The starting design is a 72-residue minibinder that lays two helices and a loop against a nitroreductase from Eggerthellaceae.

Target: MTEATESKTFLEMTRDRWSVRRFSDQQISAEHMDRILEAGRNAPSACNYQPQRILVLQSDEAIATVRGVTGWAFNAPTVLLVCSDLTESWKNPDGCDSAEVDATIALDHMMMEAWECGVGSTWVRGFDERVMRKAFNVPDTWKIVALMPMGYPSEQARPSRWHFKRKSNEDLYRFL

Starting binder: MSDEELRELINRTSFALDGIRAFLYERGNEEGMELANEAIDHVVNLQDAGGQYDEELYEDLLRRIREQLAKE

In silico complex, binder last:
Amino acid sequence: MTEATESKTFLEMTRDRWSVRRFSDQQISAEHMDRILEAGRNAPSACNYQPQRILVLQSDEAIATVRGVTGWAFNAPTVLLVCSDLTESWKNPDGCDSAEVDATIALDHMMMEAWECGVGSTWVRGFDERVMRKAFNVPDTWKIVALMPMGYPSEQARPSRWHFKRKSNEDLYRFL
Amino acid sequence: MSDEELRELINRTSFALDGIRAFLYERGNEEGMELANEAIDHVVNLQDAGGQYDEELYEDLLRRIREQLAKE
Repeated sequence: MTEATESKTFLEMTRDRWSVRRFSDQQISAEHMDRILEAGRNAPSACNYQPQRILVLQSDEAIATVRGVTGWAFNAPTVLLVCSDLTESWKNPDGCDSAEVDATIALDHMMMEAWECGVGSTWVRGFDERVMRKAFNVPDTWKIVALMPMGYPSEQARPSRWHFKRKSNEDLYRFL
Repeated sequence: MSDEELRELINRTSFALDGIRAFLYERGNEEGMELANEAIDHVVNLQDAGGQYDEELYEDLLRRIREQLAKE
């Protein structure tokens, strides 16, 4: 007769999640990784074209390479290199391309499922695209969108002192 | 120091260190690259709640980075 321990709702996770920049050296379990990957696979995309192409960097060599390409990989045991295939993305006739938006949505789904699994992450846009492309042999037809270092938070991990400063609803929304 | 001043300091300092990291990486100096990464980690983590500047650690990292740069 134990009341069910409620898993967090999605709304509760959006309140609780923060960017983790200090990680345990324990690698993400296969079970948790499978869930994170499934979340990215289920993400919506324009016309369902699913242009996201994600490299999951976990080997010692790959991690050492990422740490050479950017100063913001931290000590994460896994880094997602998030790309989008420009040849498969939806484009409107006026030249707007949904490639980056679609890959960003997939990454956000993965970030939130990672948090649900107890896996922390942070988004990184600070890297030289040309160096990254060469380092991982990224096809010319793929746009590199972001890196996401991720792993279990270390005991020393803390949210940024600025994380909880949220703009008001009045600042963010207008009803028309 | 205000939060805004700290944020600016962190941003400027981490970008400068990232330039050093990139140079050492391009030269194939893995030891120097990793020292620069460690310095960046320390600087970025100053934003953490309760984050503390460790002058002894940071100055040691900078000294060792300079030693690696001298090899290039």

Binder helix 1 runs past the target's Trp162, Trp72 and Gly68 to Gly71. Helix 2 and the following loop meet the target's Arg67, Phe74, Arg22 and Arg158 to Arg161. All structures and outcomes here are model predictions, and experiments might show otherwise. Each mutant is built on, and compared with, the best design so far, called the baseline.

Problem: The binder's Asn37, on helix 2, hydrogen-bonds to the backbone of target Arg67. What is the verdict on N37Q?

Solution: Indifferent, with no real change in predicted binding. The longer Gln37 bonds to the backbone of target Gly71 instead. Binder Arg21 takes over Arg67, while binder Glu34 loses its salt bridge there, so gains and losses probably cancel.

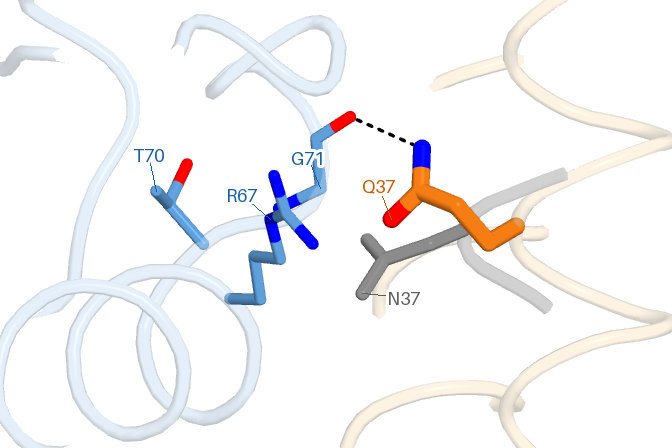
N37Q near target Arg67, Thr70 and Gly71, with the old side chain gray, the new one orange and target residues blue. Each close-up shows one of several predicted models, with close polar atoms joined by dashes; the description keeps to bonds found in a majority of the models.

Problem: The binder's Leu46, on helix 2, bonds through its backbone to target Arg161. How does L46V alter the interaction?

Solution: It leaves the modelled strength about the same. Val46 keeps that bond, which needs no particular side chain.

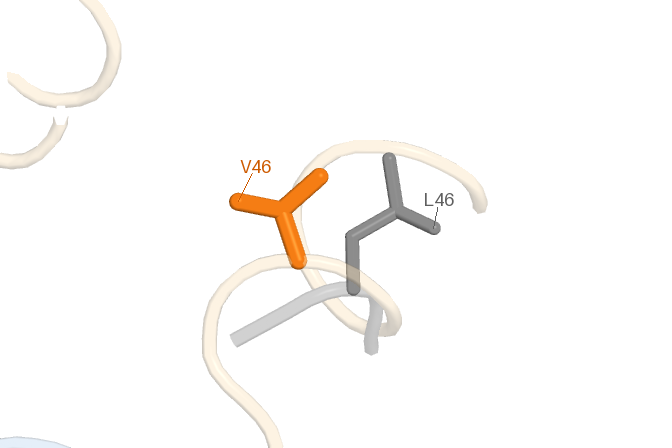
L46V, with no target residue near enough to draw.

Problem: The binder's Val44, on helix 2, packs against target Phe74. Would V44A outcompete the baseline?

Solution: No, it is predicted to lose. Ala44 hardly reaches the ring, and binder Gln47 also loses contacts. Removing two methyl groups likely leaves this hydrophobic spot underfilled.

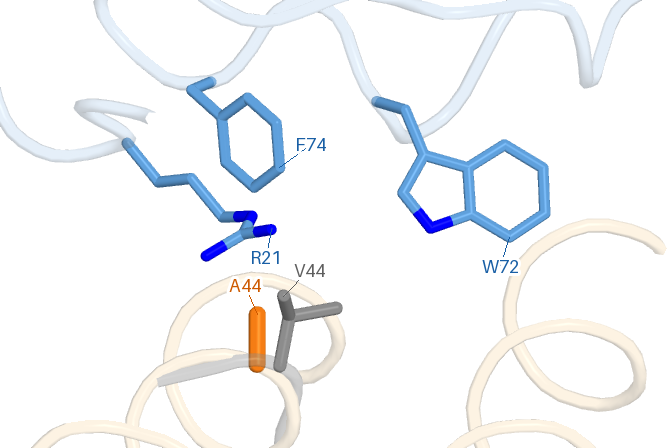
V44A with target Arg21, Trp72 and Phe74.

Problem: The binder's Asp18, on helix 1, bonds to the backbone of target Gly71 and rests on Trp72. Binder Ile40, on helix 2, packs against that same glycine. Do D18E and I40E together weaken binding?

Solution: Yes, by prediction they do. Glu18 keeps the Gly71 bond and adds one to target Thr70, and Glu40 lies on Trp72, but binder Glu34, Asn37 and Asn45 lose contacts. Crowding two carboxylates around one loop may be costly, though neither replacement is tested alone.

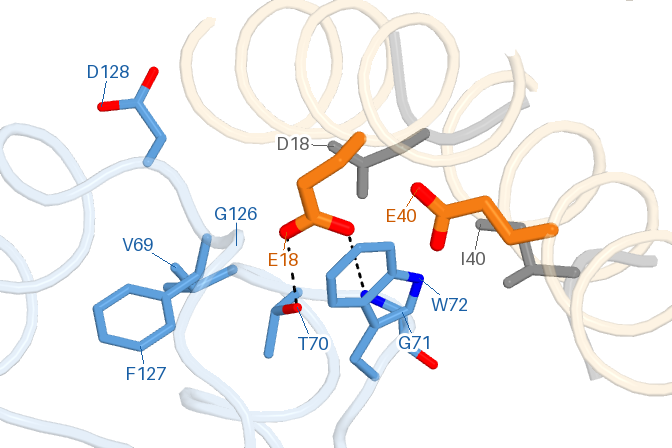
D18E and I40E with target Thr70, Gly71 and Trp72.

Problem: I40T alone puts a smaller, polar side chain where binder Ile40 meets target Gly71. Does this mutant lose affinity?

Solution: No, predicted affinity is preserved. Thr40 only grazes target Gly71 and Trp72, which suggests that isoleucine contributes little here.

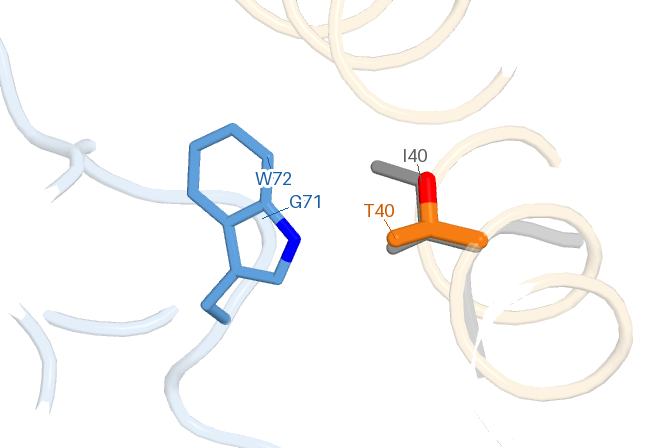
I40T beside target Gly71 and Trp72.

Problem: V44M lengthens the binder side chain that rests on target Phe74. Does it help, hurt or make no difference?

Solution: It is computed to be neutral. Met44 covers both Phe74 and target Trp72, while a few contacts elsewhere slip. Valine apparently supplies enough bulk already.

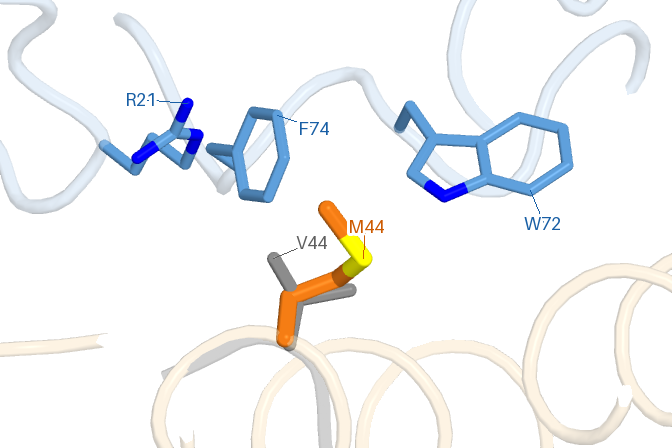
V44M with target Arg21, Trp72 and Phe74.

Problem: The binder's Arg21, on helix 1, bonds to the backbone of target Gly68 and Val69 and packs against Val69 and Thr70. What is the verdict on R21E?

Solution: Very unfavorable, with far weaker predicted binding and no reliable placement on the target. Arginine can donate hydrogen bonds to several backbone carbonyls at once, whereas glutamate cannot and would probably be repelled.

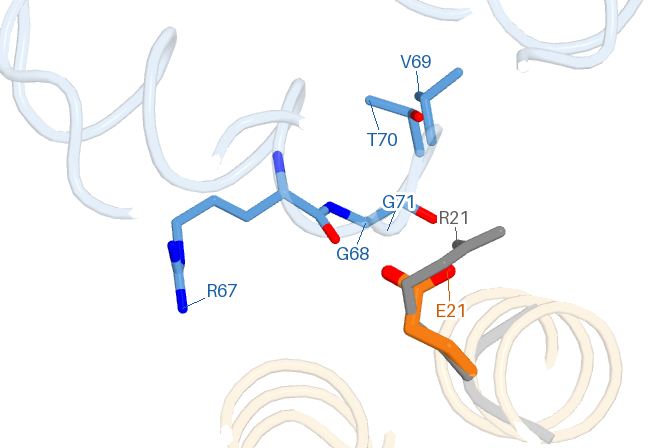
R21E laid onto the baseline's pose, with target Arg67 to Gly71.

Problem: The binder's Arg7, on helix 1, lies against target Trp162. How does R7W alter the interaction?

Solution: Predicted binding is essentially unaltered. Trp7 packs on the same ring, and an aromatic face seems to offer no advantage over arginine.

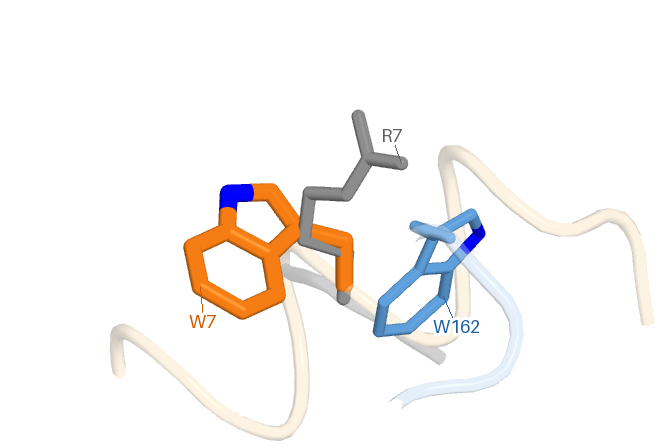
R7W beside target Trp162.

Problem: N37S shortens the binder's Asn37, which bonds to the backbone of target Arg67. Would this mutant outcompete the baseline?

Solution: Plausibly not, as the predictions are evenly matched. Ser37 makes no lasting contact, but binder Arg21 picks up the Arg67 backbone, perhaps compensating.

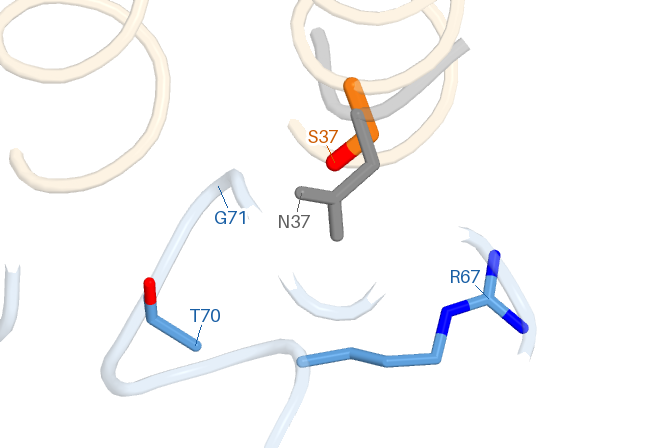
N37S near target Arg67, Thr70 and Gly71.

Problem: Binder Asp18 holds target Gly71 and Trp72, while binder Asp41, on helix 2, just brushes target Gly71 and Phe74. Do D18Q and D41F together weaken binding?

Solution: Yes, the predicted loss is large, and no convincing pose emerges. Glutamine might disturb the hold on Gly71, or phenylalanine might not fit, but the two effects cannot be separated.

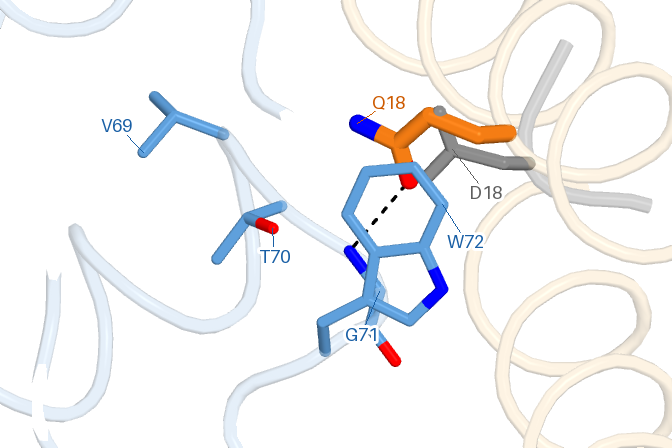
D18Q with target Val69 to Trp72.

Problem: The binder's Ala22, on helix 1, has no lasting target contact, and its Asn45, on helix 2, packs against target Arg22. Does the mutant with A22Y and N45F lose affinity?

Solution: No, it gains predicted affinity and becomes the baseline. Tyr22 reaches target Val131, and Phe45 packs against the target's Arg21, Arg22 and Phe74. Both rings plausibly bury more surface, though their shares are unknown. Meanwhile, binder Arg21 gains the bond to target Arg67 that binder Asn37 gives up.

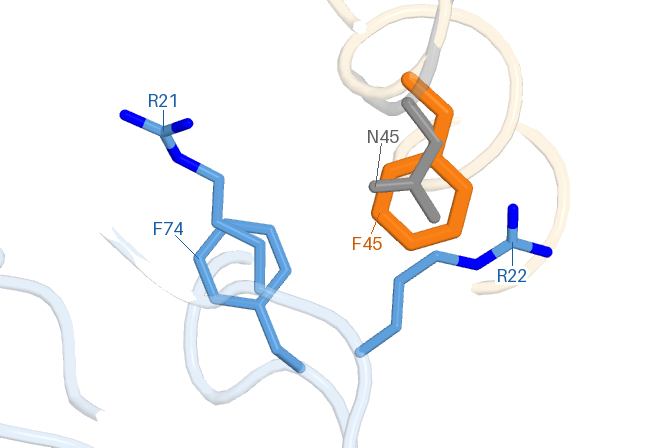
N45F with target Arg21, Arg22 and Phe74.

Problem: In the binder's loop, Asp48 packs against target Arg158, and both Asp48 and Gly51 bond through their backbones to target Arg161. Do D48M and G51N together help, hurt or make no difference?

Solution: They hurt predicted binding badly, leaving no trustworthy pose. Removing a negative charge among arginines may be responsible, as may a change in loop shape.

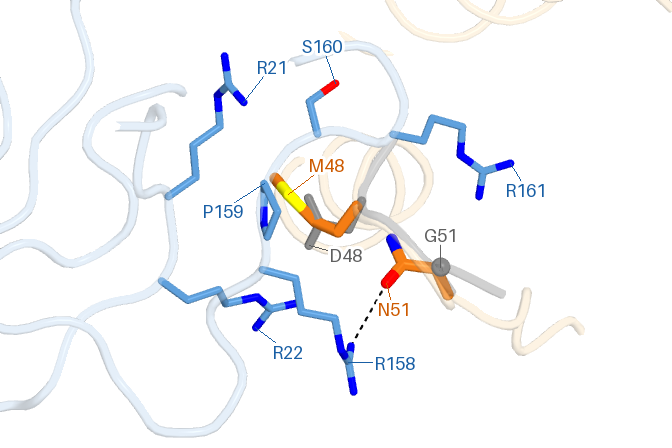
D48M and G51N with target Arg22 and Arg158 to Arg161.

Problem: In this baseline, binder Asn37 only skims target Arg67, Thr70 and Gly71. What is the verdict on N37Q now?

Solution: Favorable, with stronger predicted binding, so it joins A22Y and N45F in the baseline. Gln37 again packs on Gly71 and bonds to its backbone. Earlier it traded one bond for another, but here it adds one without losing any, which likely explains the difference.

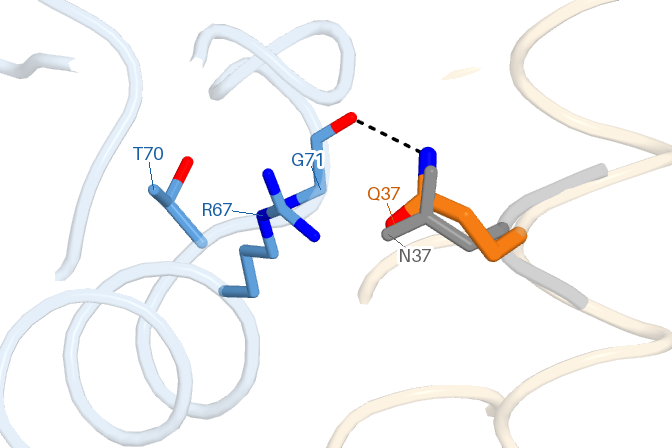
N37Q with target Arg67, Thr70 and Gly71.

Problem: The binder's Phe15, on helix 1, packs against target Trp72 and Gly126, and its Gly51 makes a backbone bond to target Arg161. How do F15V and G51E together alter the interaction?

Solution: Its computed strength hardly moves. Val15 keeps only Trp72, while Glu51 retains the backbone bond and adds a salt bridge to target Arg22. These effects may offset each other, or both may be small.

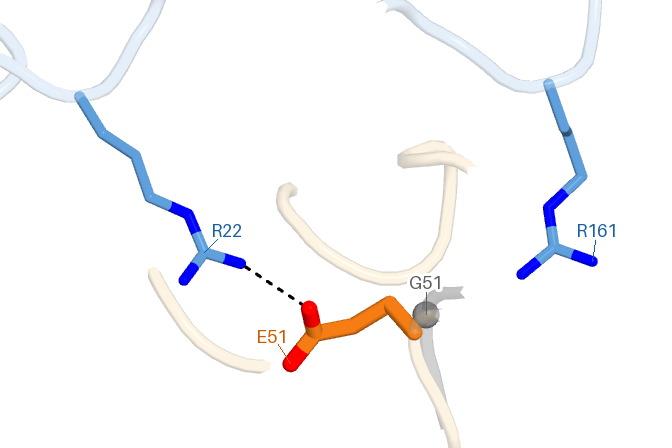
G51E with target Arg22 and Arg161.

Problem: R7E reverses the charge of binder Arg7, which rests on target Trp162. Would this mutant outcompete the baseline?

Solution: Plausibly not, since they are predicted to bind about equally. Glu7 still packs on Trp162, so this contact seems indifferent to charge.

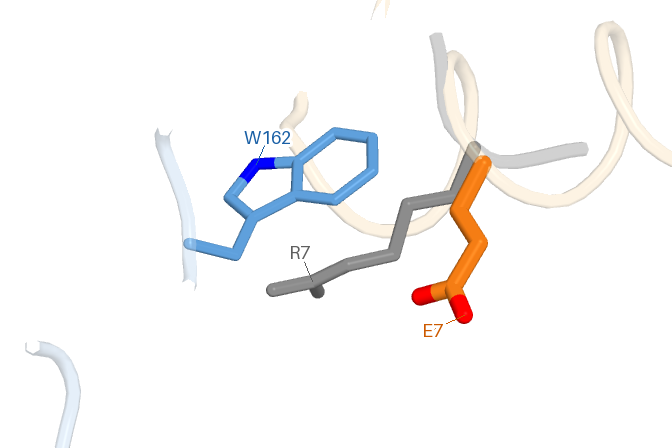
R7E beside target Trp162.

Problem: Binder Ile40 now makes only glancing contact with target Gly71 and Trp72. Does I40M weaken binding?

Solution: No, it strengthens predicted binding and is kept. Met40 packs against both residues. Its long, flexible, nonpolar chain probably fills space that isoleucine and threonine leave open, without glutamate's charge.

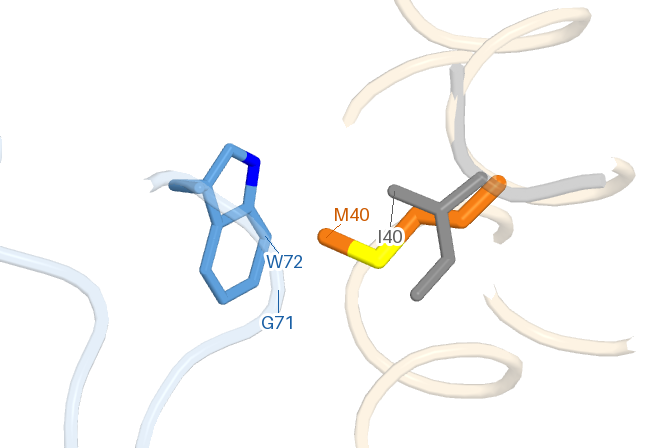
I40M beside target Gly71 and Trp72.

The best design carries A22Y, N37Q, I40M and N45F. It has a confidently modelled interface and is predicted to bind far better than the start.

Final binder: MSDEELRELINRTSFALDGIRYFLYERGNEEGMELAQEAMDHVVFLQDAGGQYDEELYEDLLRRIREQLAKE

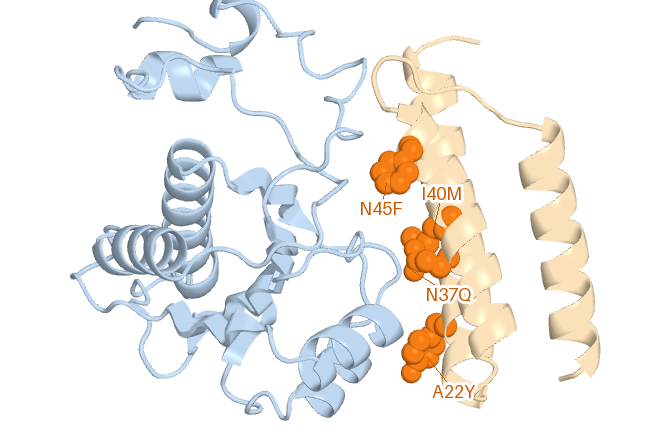
The final complex, with the target pale blue, the binder pale orange and the changed side chains as orange spheres.

What does this target want? The predictions favor hydrogen bonds to its backbone from Arg67 to Gly71, made by binder Arg21, Asp18 and, once the neighboring contacts suit it, Gln37. They favor nonpolar cover for the target's Trp72 and Phe74, with methionine at binder position 40 and valine or methionine at 44. They also favor the aromatic pair of binder Tyr22 and Phe45, reaching target Val131 and the patch around target Arg22. The binder's loop, including Asp48, holds the target's Arg158 to Arg161 mostly through backbone bonds, while binder positions 7 and 46 tolerate the replacements tried.

The predictions argue against glutamate at binder position 21 and alanine at 44. They also disfavor the pairs D18E with I40E, D18Q with D41F, and D48M with G51N, although no single replacement within them can be blamed.